User: Let's work through a small two-helix protein, the binder, that is meant to grip a target. What are the sequences?

Reply: The target is the response regulator NasT from Jannaschia seohaensis, possibly just one domain of it. Response regulators are signalling proteins, typically switched by phosphorylation.

Target: MDDTDQFRGSGGGGRALRVLIVEDDALIAMDAELMLLDAGQHVVGIAAEEDEAVRMALIHRPDVILLDLRLAKGGCGRRVAERLAGEVDVSIIFASGNLTPVMRERLAALSPAGMLGKPYGPDQLIGAIHELA
Starting binder: MPITEEEFKIAIRIFEKVKKRYNYYKEKRKKNKGNKEIDRQYKKYKRLFIKIYRYLIYRLLEKEKQ

Predicted complex (target, then binder):
Amino acid sequence: MDDTDQFRGSGGGGRALRVLIVEDDALIAMDAELMLLDAGQHVVGIAAEEDEAVRMALIHRPDVILLDLRLAKGGCGRRVAERLAGEVDVSIIFASGNLTPVMRERLAALSPAGMLGKPYGPDQLIGAIHELA
Amino acid sequence: MPITEEEFKIAIRIFEKVKKRYNYYKEKRKKNKGNKEIDRQYKKYKRLFIKIYRYLIYRLLEKEKQ
């Protein structure tokens, strides 16, 4: 079981995207960071709270935000997306453990680059990233 | 809330994956001194290795407080 083979083929010929992870569960965030590193992408930071996410997006100006809908201290990923609209040129991929048809319709109004149901694996995450490139 | 058995299994799985990559780039860096791309990859996996290692220690210390 050589997990390093997945890493050597990804992103080698293409431009690496700069990704901000917005997730309040540390295990989920670190797993996502590993998936992105294996795929040759850059992780510019991890934010667990709404205000922190907005601040980091303005500072780092990522290409992509992987944005969980529920955040620490009552934060909301939908509000993060709304607060960033018009402030940065960023593609948003929402992540949710509860992607009902109603929720998908509500999120679609924000024109996200993608939506991922939690739990997601490397294929789903990297697939969504590749559609941006 | 204390770490669950399932969370711990997941954390260990991530730790082992990251440890393999960290060790791989650690050795590759020794064999390829001055290679900026290899050095960059080494540093990224080292940082993630330290991150997951600290997470495990923190969660185990929280369990002992109970």
């Amino acid at each position: 079981m050589d997990d390093t083979d997945q890493f050597r083929g990804s992103g080698g010929g293409g431009r690496a995207l700069r990704v901000l992870i917005v997730e309040d569960d540390a295990l989920i965030a670190m797993d996502a960071e590993l998936m992105l590193l294996d795929a040759g992408q850059h992780v510019v930071g991890i934010a667990a709270e709404e205000d922190e996410a907005v601040r980091m997006a303005l500072i780092h100006r990522p290409d992509v935000i992987l944005l969980d809908l529920r955040l620490a201290k009552g934060g909301c990923g939908r509000r993060v997306a709304e607060r960033l609209a018009g402030e940065v040129d960023v593609s948003i991929i929402f992540a949710s453990g509860n992607l009902t048809p109603v929720m998908r319709e509500r999120l679609a109004a924000l024109s996200p680059a993608g939506m991922l149901g939690k739990p997601y694996g490397p294929d789903q995450l990297i697939g969504a990233i590749h559609e941006l490139a | 809330m204390p770490i669950t058995e399932e969370e711990f299994k997941i954390a260990i799985r991530i730790f082992e994956k990251v440890k393999k990559r960290y060790n791989y780039y650690k050795e590759k860096r020794k064999k390829n001194k001055g290679n900026k791309e290899i050095d960059r990859q080494y540093k990224k996996y080292k940082r993630l290795f330290i991150k997951i290692y600290r997470y495990l220690i923190y969660r185990l210390l929280e369990k002992e407080k109970q």

User: Where does the binder sit?

Reply: Both binder helices lie against a target helix running from about Ala26 to Asp38. Its exposed face mixes greasy residues (Leu27, Met30, Leu34, Leu37) with acidic ones (Asp31, Glu33, Asp38). Two target loops flank it: one near Phe7 to Gly11, the other near Gln41 to Ile46. On the binder, Leu48 and Tyr55 cover the greasy face, while Arg21 and Lys51 pair with Asp38 and Glu33.

Structures and outcomes alike are computed, by a model that scores predicted interfaces; nothing here is measured. Each design is compared with the parent sequence, which is replaced only when a design beats it.

User: Start with Glu7 to Ile on helix 1 and Leu48 to Met on helix 2. What happens?

Reply: In the parent sequence, Glu7 rests on the target's Leu27, and Leu48 fills a patch formed by Met30, Glu33 and Leu34. The paired change is predicted to be strongly damaging, so the parent sequence stays. The binder shifts in its pose, Ile7 hardly reaches Leu27, and Met48 keeps only Glu33. Losing Leu48's greasy contacts probably contributes, though the pair can't be separated.

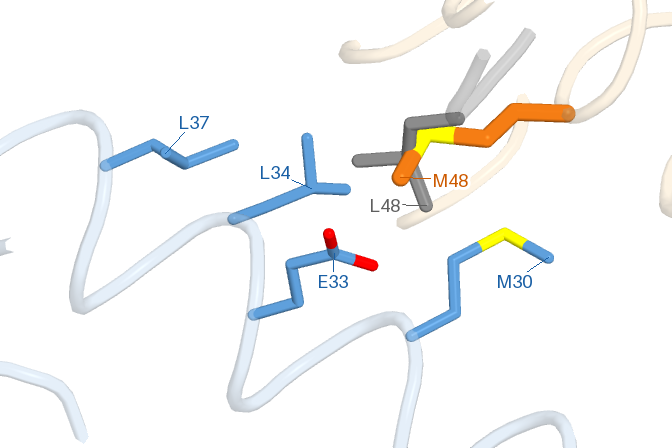
Leu48 to Met, with the old side chain in gray, the new one in orange and the target's Met30, Glu33, Leu34 and Leu37 in blue. In every panel, a dashed line is a polar contact in that particular model; only those that persist from model to model count as bonds in the text.

User: Next, two helix 1 positions: Ala11 to Glu and Arg21 to Tyr?

Reply: Ala11 sits against the target's Leu27. Arg21 lies along Leu34 and forms a salt bridge with Asp38. This design is far inferior by the score. The model settles on no reliable placement, so there are no new contacts to read. A likely factor is charge: Glu11 brings a negative group to a greasy spot, and Tyr21 can't replace the salt bridge.

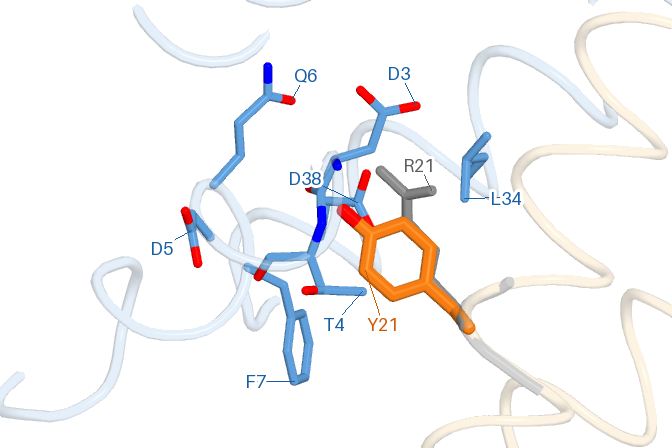
Arg21 to Tyr, with the variant laid onto the earlier design's pose, near the target's Phe7, Leu34 and Asp38.

User: What about Tyr25 to Trp at the end of helix 1, with Gln41 to Asn on helix 2?

Reply: Tyr25 stacks on the target's Phe7, while Gln41 has no lasting contact. Together the changes are predicted to be advantageous, and both are carried into the parent sequence. Trp25 still covers Phe7. Asn41 now rests on Gly9 and hydrogen-bonds to Ser10, both its side chain and its backbone. A short polar side chain seems to suit this polar loop, but the gain belongs to the pair.

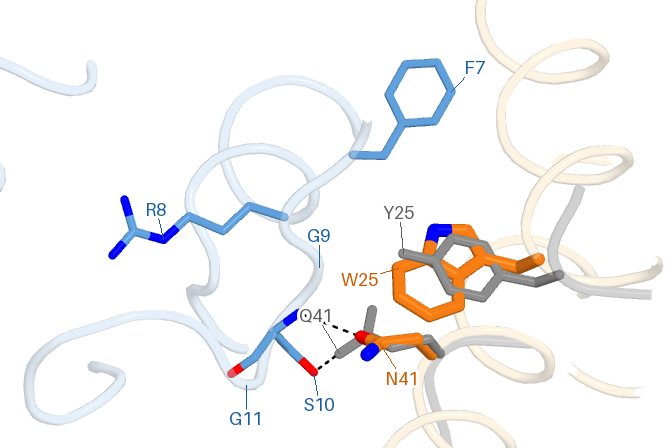
Tyr25 to Trp and Gln41 to Asn, beside the target's Phe7, Arg8, Gly9, Ser10 and Gly11.

User: From that new parent, try Glu7 to Asn and Lys20 to Leu, both on helix 1.

Reply: Glu7 now only grazes the target's Leu27, and Lys20 lies against Phe7. The design is inferior by the score, and neither change is kept. Asn7 actually settles more firmly on Leu27, whereas Leu20 nearly loses Phe7. The shorter Leu may give up useful coverage there, but the contacts don't show which change costs more.

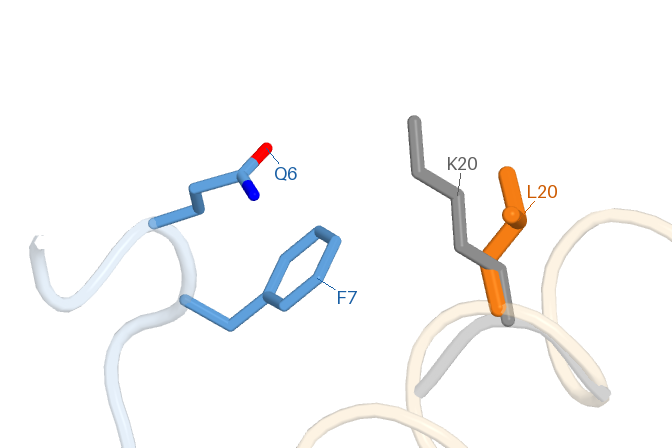
Lys20 to Leu, near the target's Gln6 and Phe7.

User: And two neighbors on helix 2, Lys51 to Phe and Ile52 to Phe?

Reply: Lys51 touches the target's Met30 and pairs with Glu33; Ile52 also covers Met30. Changing both to Phe is predicted to be strongly damaging. Phe52 reaches Leu27 as well as Met30, but Phe51 finds no steady partner, and the whole binder moves. The likeliest cost is the lost positive charge opposite Glu33, although Phe52 shares the design.

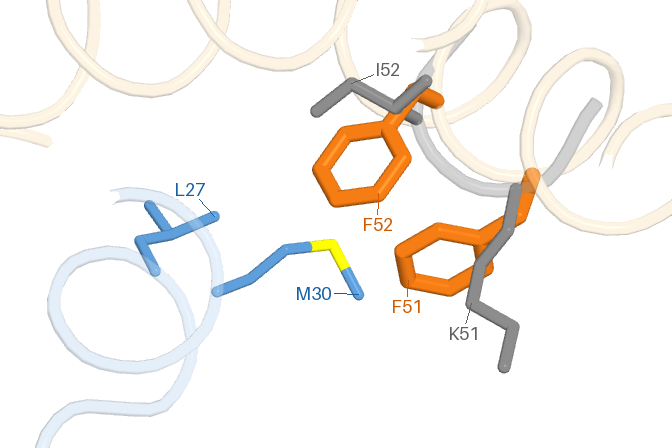
Ile52 to Phe and Lys51 to Phe, with the old binder laid onto the new pose, near the target's Leu27 and Met30.

User: Now Tyr24 to Phe on helix 1 and Lys44 to Gln on helix 2. What does the model say?

Reply: Tyr24 stacks on the target's Phe7. Lys44 lies on Leu37 and hydrogen-bonds to Ser10. The new design is superior by the score, so both changes join the parent sequence. Phe24 keeps its place on Phe7 without the hydroxyl. Gln44 stays on Leu37, adds His42 and hydrogen-bonds to the backbone of Val43. An uncharged amide may suit that loop, though the credit can't be divided.

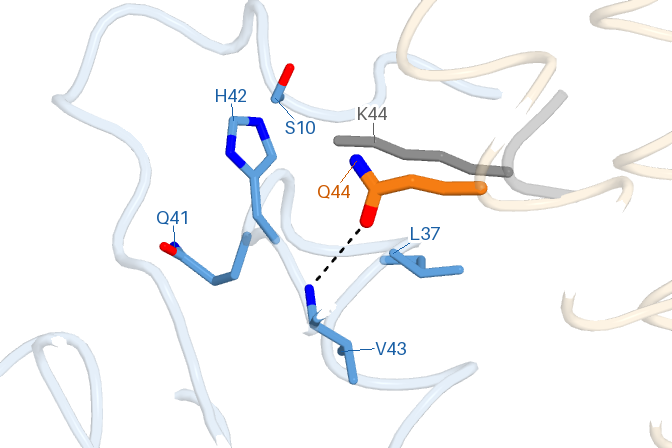
Lys44 to Gln, among the target's Ser10, Leu37, Gln41, His42 and Val43.

User: Does more bulk or charge matter here: Phe24 to Trp, with Leu48 to Arg?

Reply: Phe24 covers the target's Phe7, and Leu48 again fills the patch of Met30, Glu33 and Leu34. The outcome is a large loss: the pair is predicted to be strongly damaging. Trp24 gains Thr4 while keeping Phe7. Arg48 forms a salt bridge with Glu33 and touches Leu37, but leaves Met30 and Leu34. One new charge pair probably doesn't repay the greasy contact given up.

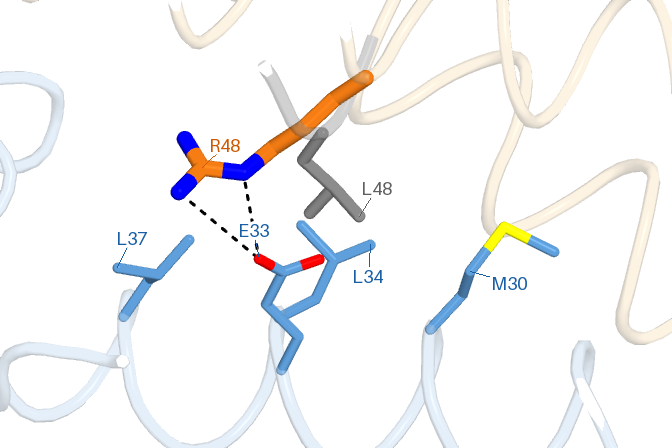
Leu48 to Arg, beside the target's Met30, Glu33, Leu34 and Leu37.

User: A gentler pair, then: Leu48 to Ile and Ile52 to Val?

Reply: Both positions sit on the target's Met30, with Leu48 also covering Glu33 and Leu34. Even so, this design is predicted to be damaging, and the parent sequence is unchanged. Ile48 drops Met30, while Val52 holds on to it. Binder residues Arg40 and Asn41 also lose their hydrogen bonds to the target's loops. Ile is as greasy as Leu but shaped differently, which may be enough to spoil the fit.

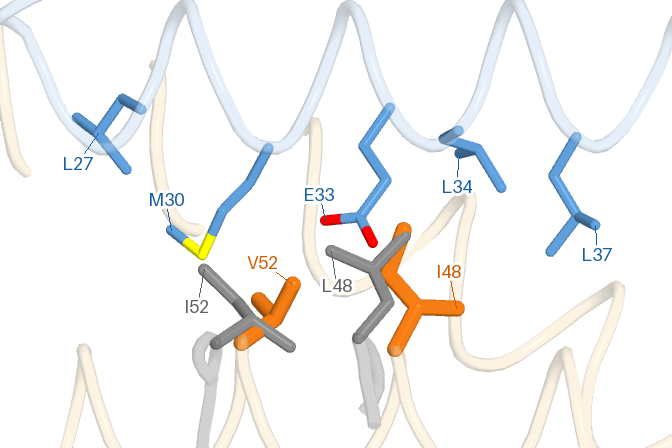
Leu48 to Ile and Ile52 to Val, near the target's Leu27, Met30, Glu33, Leu34 and Leu37.

User: Consider Arg21 to Asn on helix 1 and Gln44 to Trp on helix 2.

Reply: Arg21 touches the target's Phe7 and forms a salt bridge with Asp38. Gln44 rests on Leu37 and His42 and hydrogen-bonds to Val43's backbone. By the score, the double change is far inferior. Asn21 keeps only a hydrogen bond to Asp38, and Trp44 keeps its packing but loses the Val43 bond. Trading a charged partner for a neutral one opposite Asp38 is a plausible cost, with Trp44 perhaps adding to it.

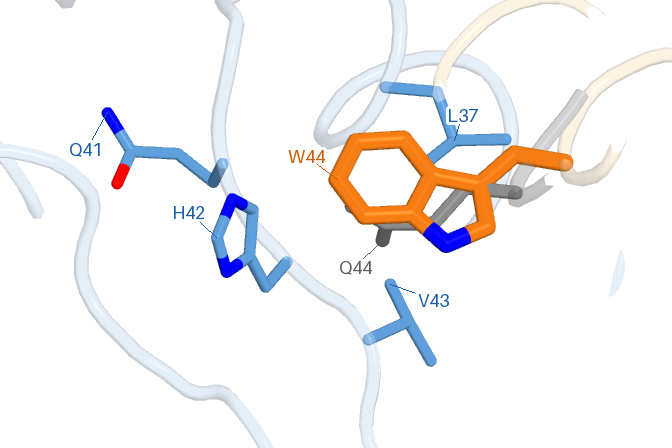
Gln44 to Trp, among the target's Leu37, Gln41, His42 and Val43.

User: What if Phe24 becomes Glu while Ile52 becomes Phe?

Reply: Phe24 lies on the target's Phe7, Ile52 on Met30. The pair is predicted to be tolerated, with no real difference either way, so the parent sequence stands. Glu24 makes no steady contact, whereas Phe52 covers both Leu27 and Met30. The larger aromatic at 52 may offset the loss at 24. It also suggests that Phe52 wasn't the main problem when it was paired with Phe51.

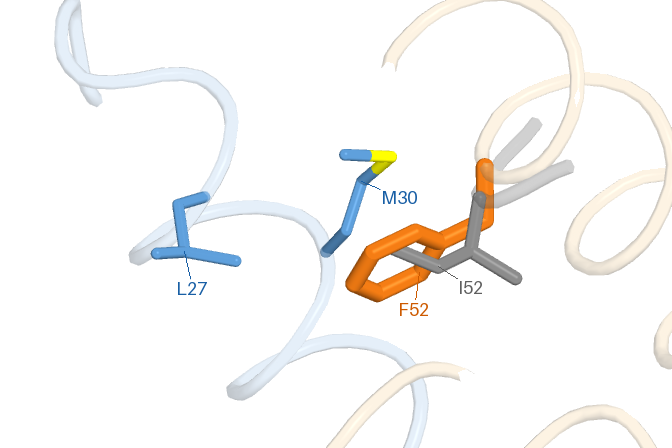
Ile52 to Phe, near the target's Leu27 and Met30.

User: Now two helix 2 positions far apart: Glu37 to Lys and Tyr55 to Leu?

Reply: Glu37 touches the target's Gly11 and hydrogen-bonds to its backbone. Tyr55 spans Ala26, Leu27 and Met30. Changing both is predicted to be strongly damaging. Lys37 loses its loop contact, and Leu55 keeps only Leu27. Leu is greasy but smaller than Tyr and has no ring, so it probably covers too little, though Lys37 may also contribute.

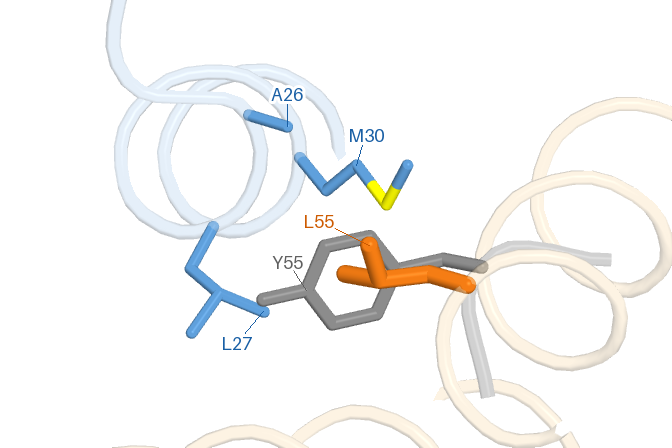
Tyr55 to Leu, against the target's Ala26, Leu27 and Met30.

User: How about Arg40 to Tyr with Leu48 to Phe, both on helix 2?

Reply: Arg40 rests on the target's His42 and hydrogen-bonds to it and to Ser10. Leu48 has its usual partners, Met30, Glu33 and Leu34. This one is far inferior by the score. Tyr40 touches Ser10 but loses both hydrogen bonds, while Phe48 keeps all three partners. The contacts alone don't explain so large a drop; Phe's extra bulk may fit poorly, but that is only a guess.

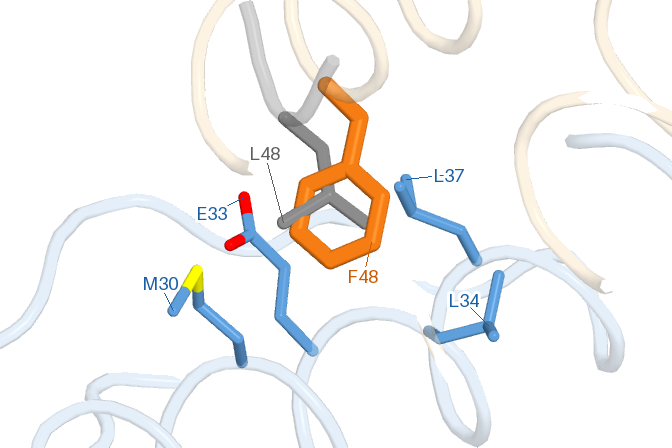
Leu48 to Phe, beside the target's Met30, Glu33, Leu34 and Leu37.

User: And Glu37 to Gln together with Lys51 to Arg?

Reply: Glu37 holds the target's Gly11, and Lys51 forms a salt bridge with Glu33. The score hardly moves: the pair is predicted to be tolerated, but it isn't adopted. Gln37 loses Gly11. Arg51 keeps the salt bridge and adds Met30 and Ile46. Because Arg carries the same positive charge as Lys, the match with Glu33 survives.

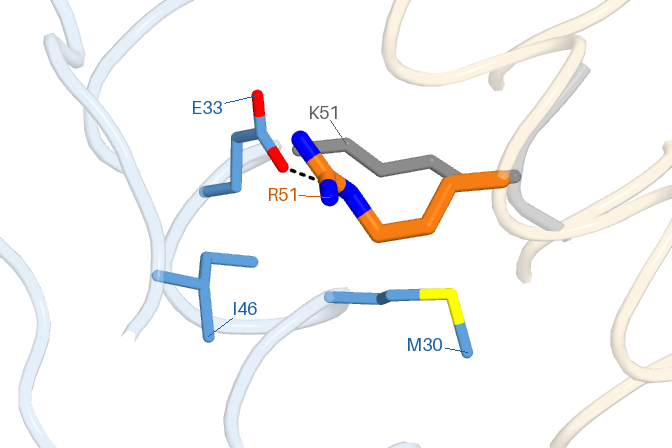
Lys51 to Arg, near the target's Met30, Glu33 and Ile46.

User: Then Asn41 to His and Tyr55 to Thr?

Reply: Asn41 hydrogen-bonds to the backbone of the target's Ser10; Tyr55 covers Ala26, Leu27 and Met30. Their replacement is predicted to be strongly damaging. His41 bonds to Arg8's backbone instead and touches Gly9, so it still engages the loop. Thr55 keeps only Met30. The small side chain at 55 looks the likelier weakness, though His41 isn't cleared.

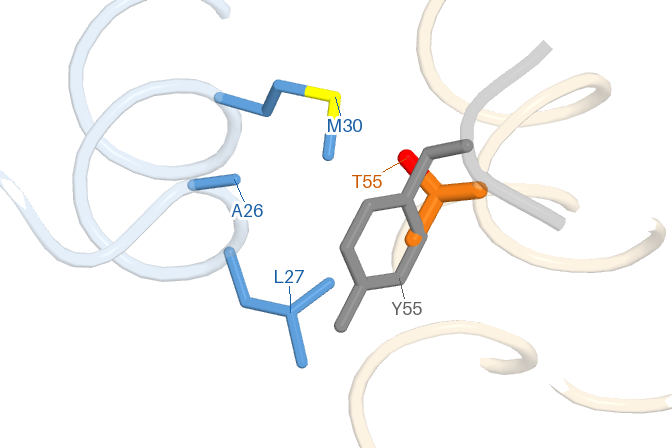
Tyr55 to Thr, against the target's Ala26, Leu27 and Met30.

User: On helix 1, what about Ile14 to His and Lys20 to Glu?

Reply: Ile14 lies against the target's Asp31, and Lys20 against Phe7. The design is inferior by the score. Yet His14 gains contacts, touching Met30, Asp31 and Leu34 and hydrogen-bonding to Met30's backbone. Glu20 has no steady partner, and binder residues Glu7 and Ile10 both leave Leu27. Those losses may outweigh the gains, but the contacts don't settle it.

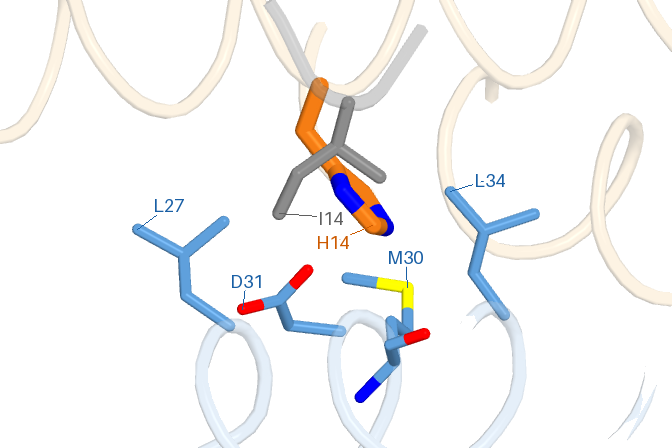
Ile14 to His, among the target's Leu27, Met30, Asp31 and Leu34.

User: Lys20 to Asn, with Glu37 to Gln again?

Reply: Lys20 covers the target's Phe7 and Glu37 holds Gly11, as before. The double change is predicted to be tolerated, neither helping nor hurting noticeably. Asn20 scarcely meets Phe7, Gln37 has no steady contact, and Arg40 and Asn41 lose hydrogen bonds to the loops. The contacts suggest a loss that the score doesn't show; perhaps these edge contacts contribute little.

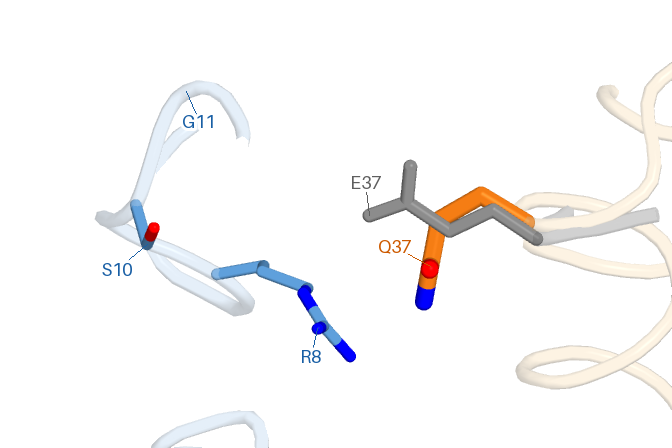
Glu37 to Gln, near the target's Arg8, Ser10 and Gly11.

User: And Ile10 to Ala, with Lys20 to Leu back for another look?

Reply: Ile10 rests on the target's Leu27, Lys20 on Phe7. Again the result is neutral, and the pair is predicted to be tolerated. Ala10 and Leu20 both make only slight contact with their old partners. Small greasy losses at this edge seem affordable. Leu20 was also in an inferior design with Asn7, so its effect may depend on its companion or on the parent sequence.

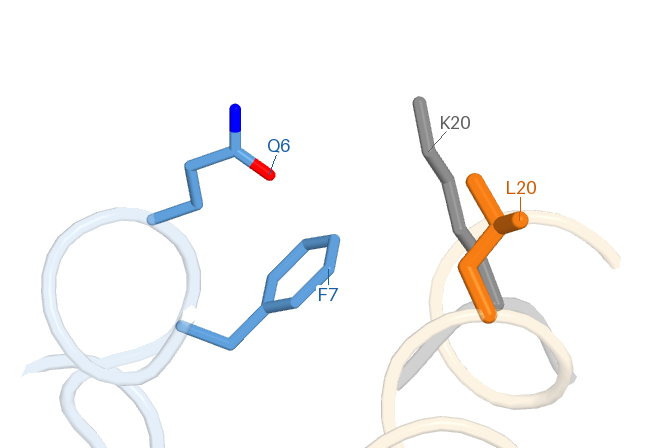
Lys20 to Leu, near the target's Gln6 and Phe7.

User: Lastly, Phe24 to Asn and Tyr55 to Ala?

Reply: Phe24 covers the target's Phe7, and Tyr55 spans Ala26, Leu27 and Met30. Removing both aromatics is predicted to be strongly damaging. Asn24 has no steady contact, and Ala55 only just meets Met30. Since Glu24 was tolerated in another pair without touching Phe7, the loss of Tyr55's large ring is the more likely cause.

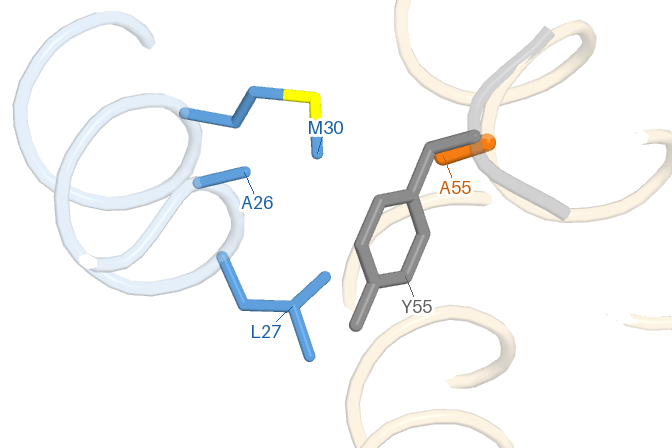
Tyr55 to Ala, against the target's Ala26, Leu27 and Met30.

User: So which design ends up best?

Reply: The one carrying Tyr24 to Phe, Tyr25 to Trp, Gln41 to Asn and Lys44 to Gln. It is predicted to be far superior to the starting binder.

Final binder: MPITEEEFKIAIRIFEKVKKRYNFWKEKRKKNKGNKEIDRNYKQYKRLFIKIYRYLIYRLLEKEKQ

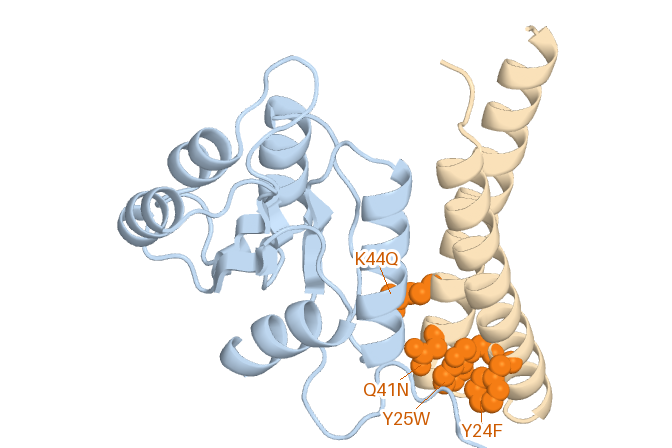
The whole final complex, with the target in pale blue, the binder in pale orange and the side chains that differ from the start as orange spheres.

User: What does this target want from a binder?

Reply: The predictions favor a greasy core, matched charges around it and small polar groups at the loops. At 55, they favor a large aromatic: Tyr spans the target's Ala26, Leu27 and Met30, and every design with Leu, Thr or Ala there is far inferior. At 48, they favor Leu; Met, Arg, Ile and Phe all appear in losing designs. Each of those changes had a companion, so the pattern is strong but not proof.

Positive charge is favored at 51, opposite the target's Glu33, where Arg can stand in for Lys, and at 21, opposite Asp38, where designs with Tyr or Asn do badly. Near the loops, Asn41 and Gln44 belong to the improved designs and hydrogen-bond to Ser10 and Val43. Positions 10, 20, 24 and 37 look more forgiving, at least in some pairings.

What to avoid, by these predictions, is shrinking Tyr55, reshaping Leu48 or dropping the charges that face the acidic residues. Whether any of these designs really binds remains unknown.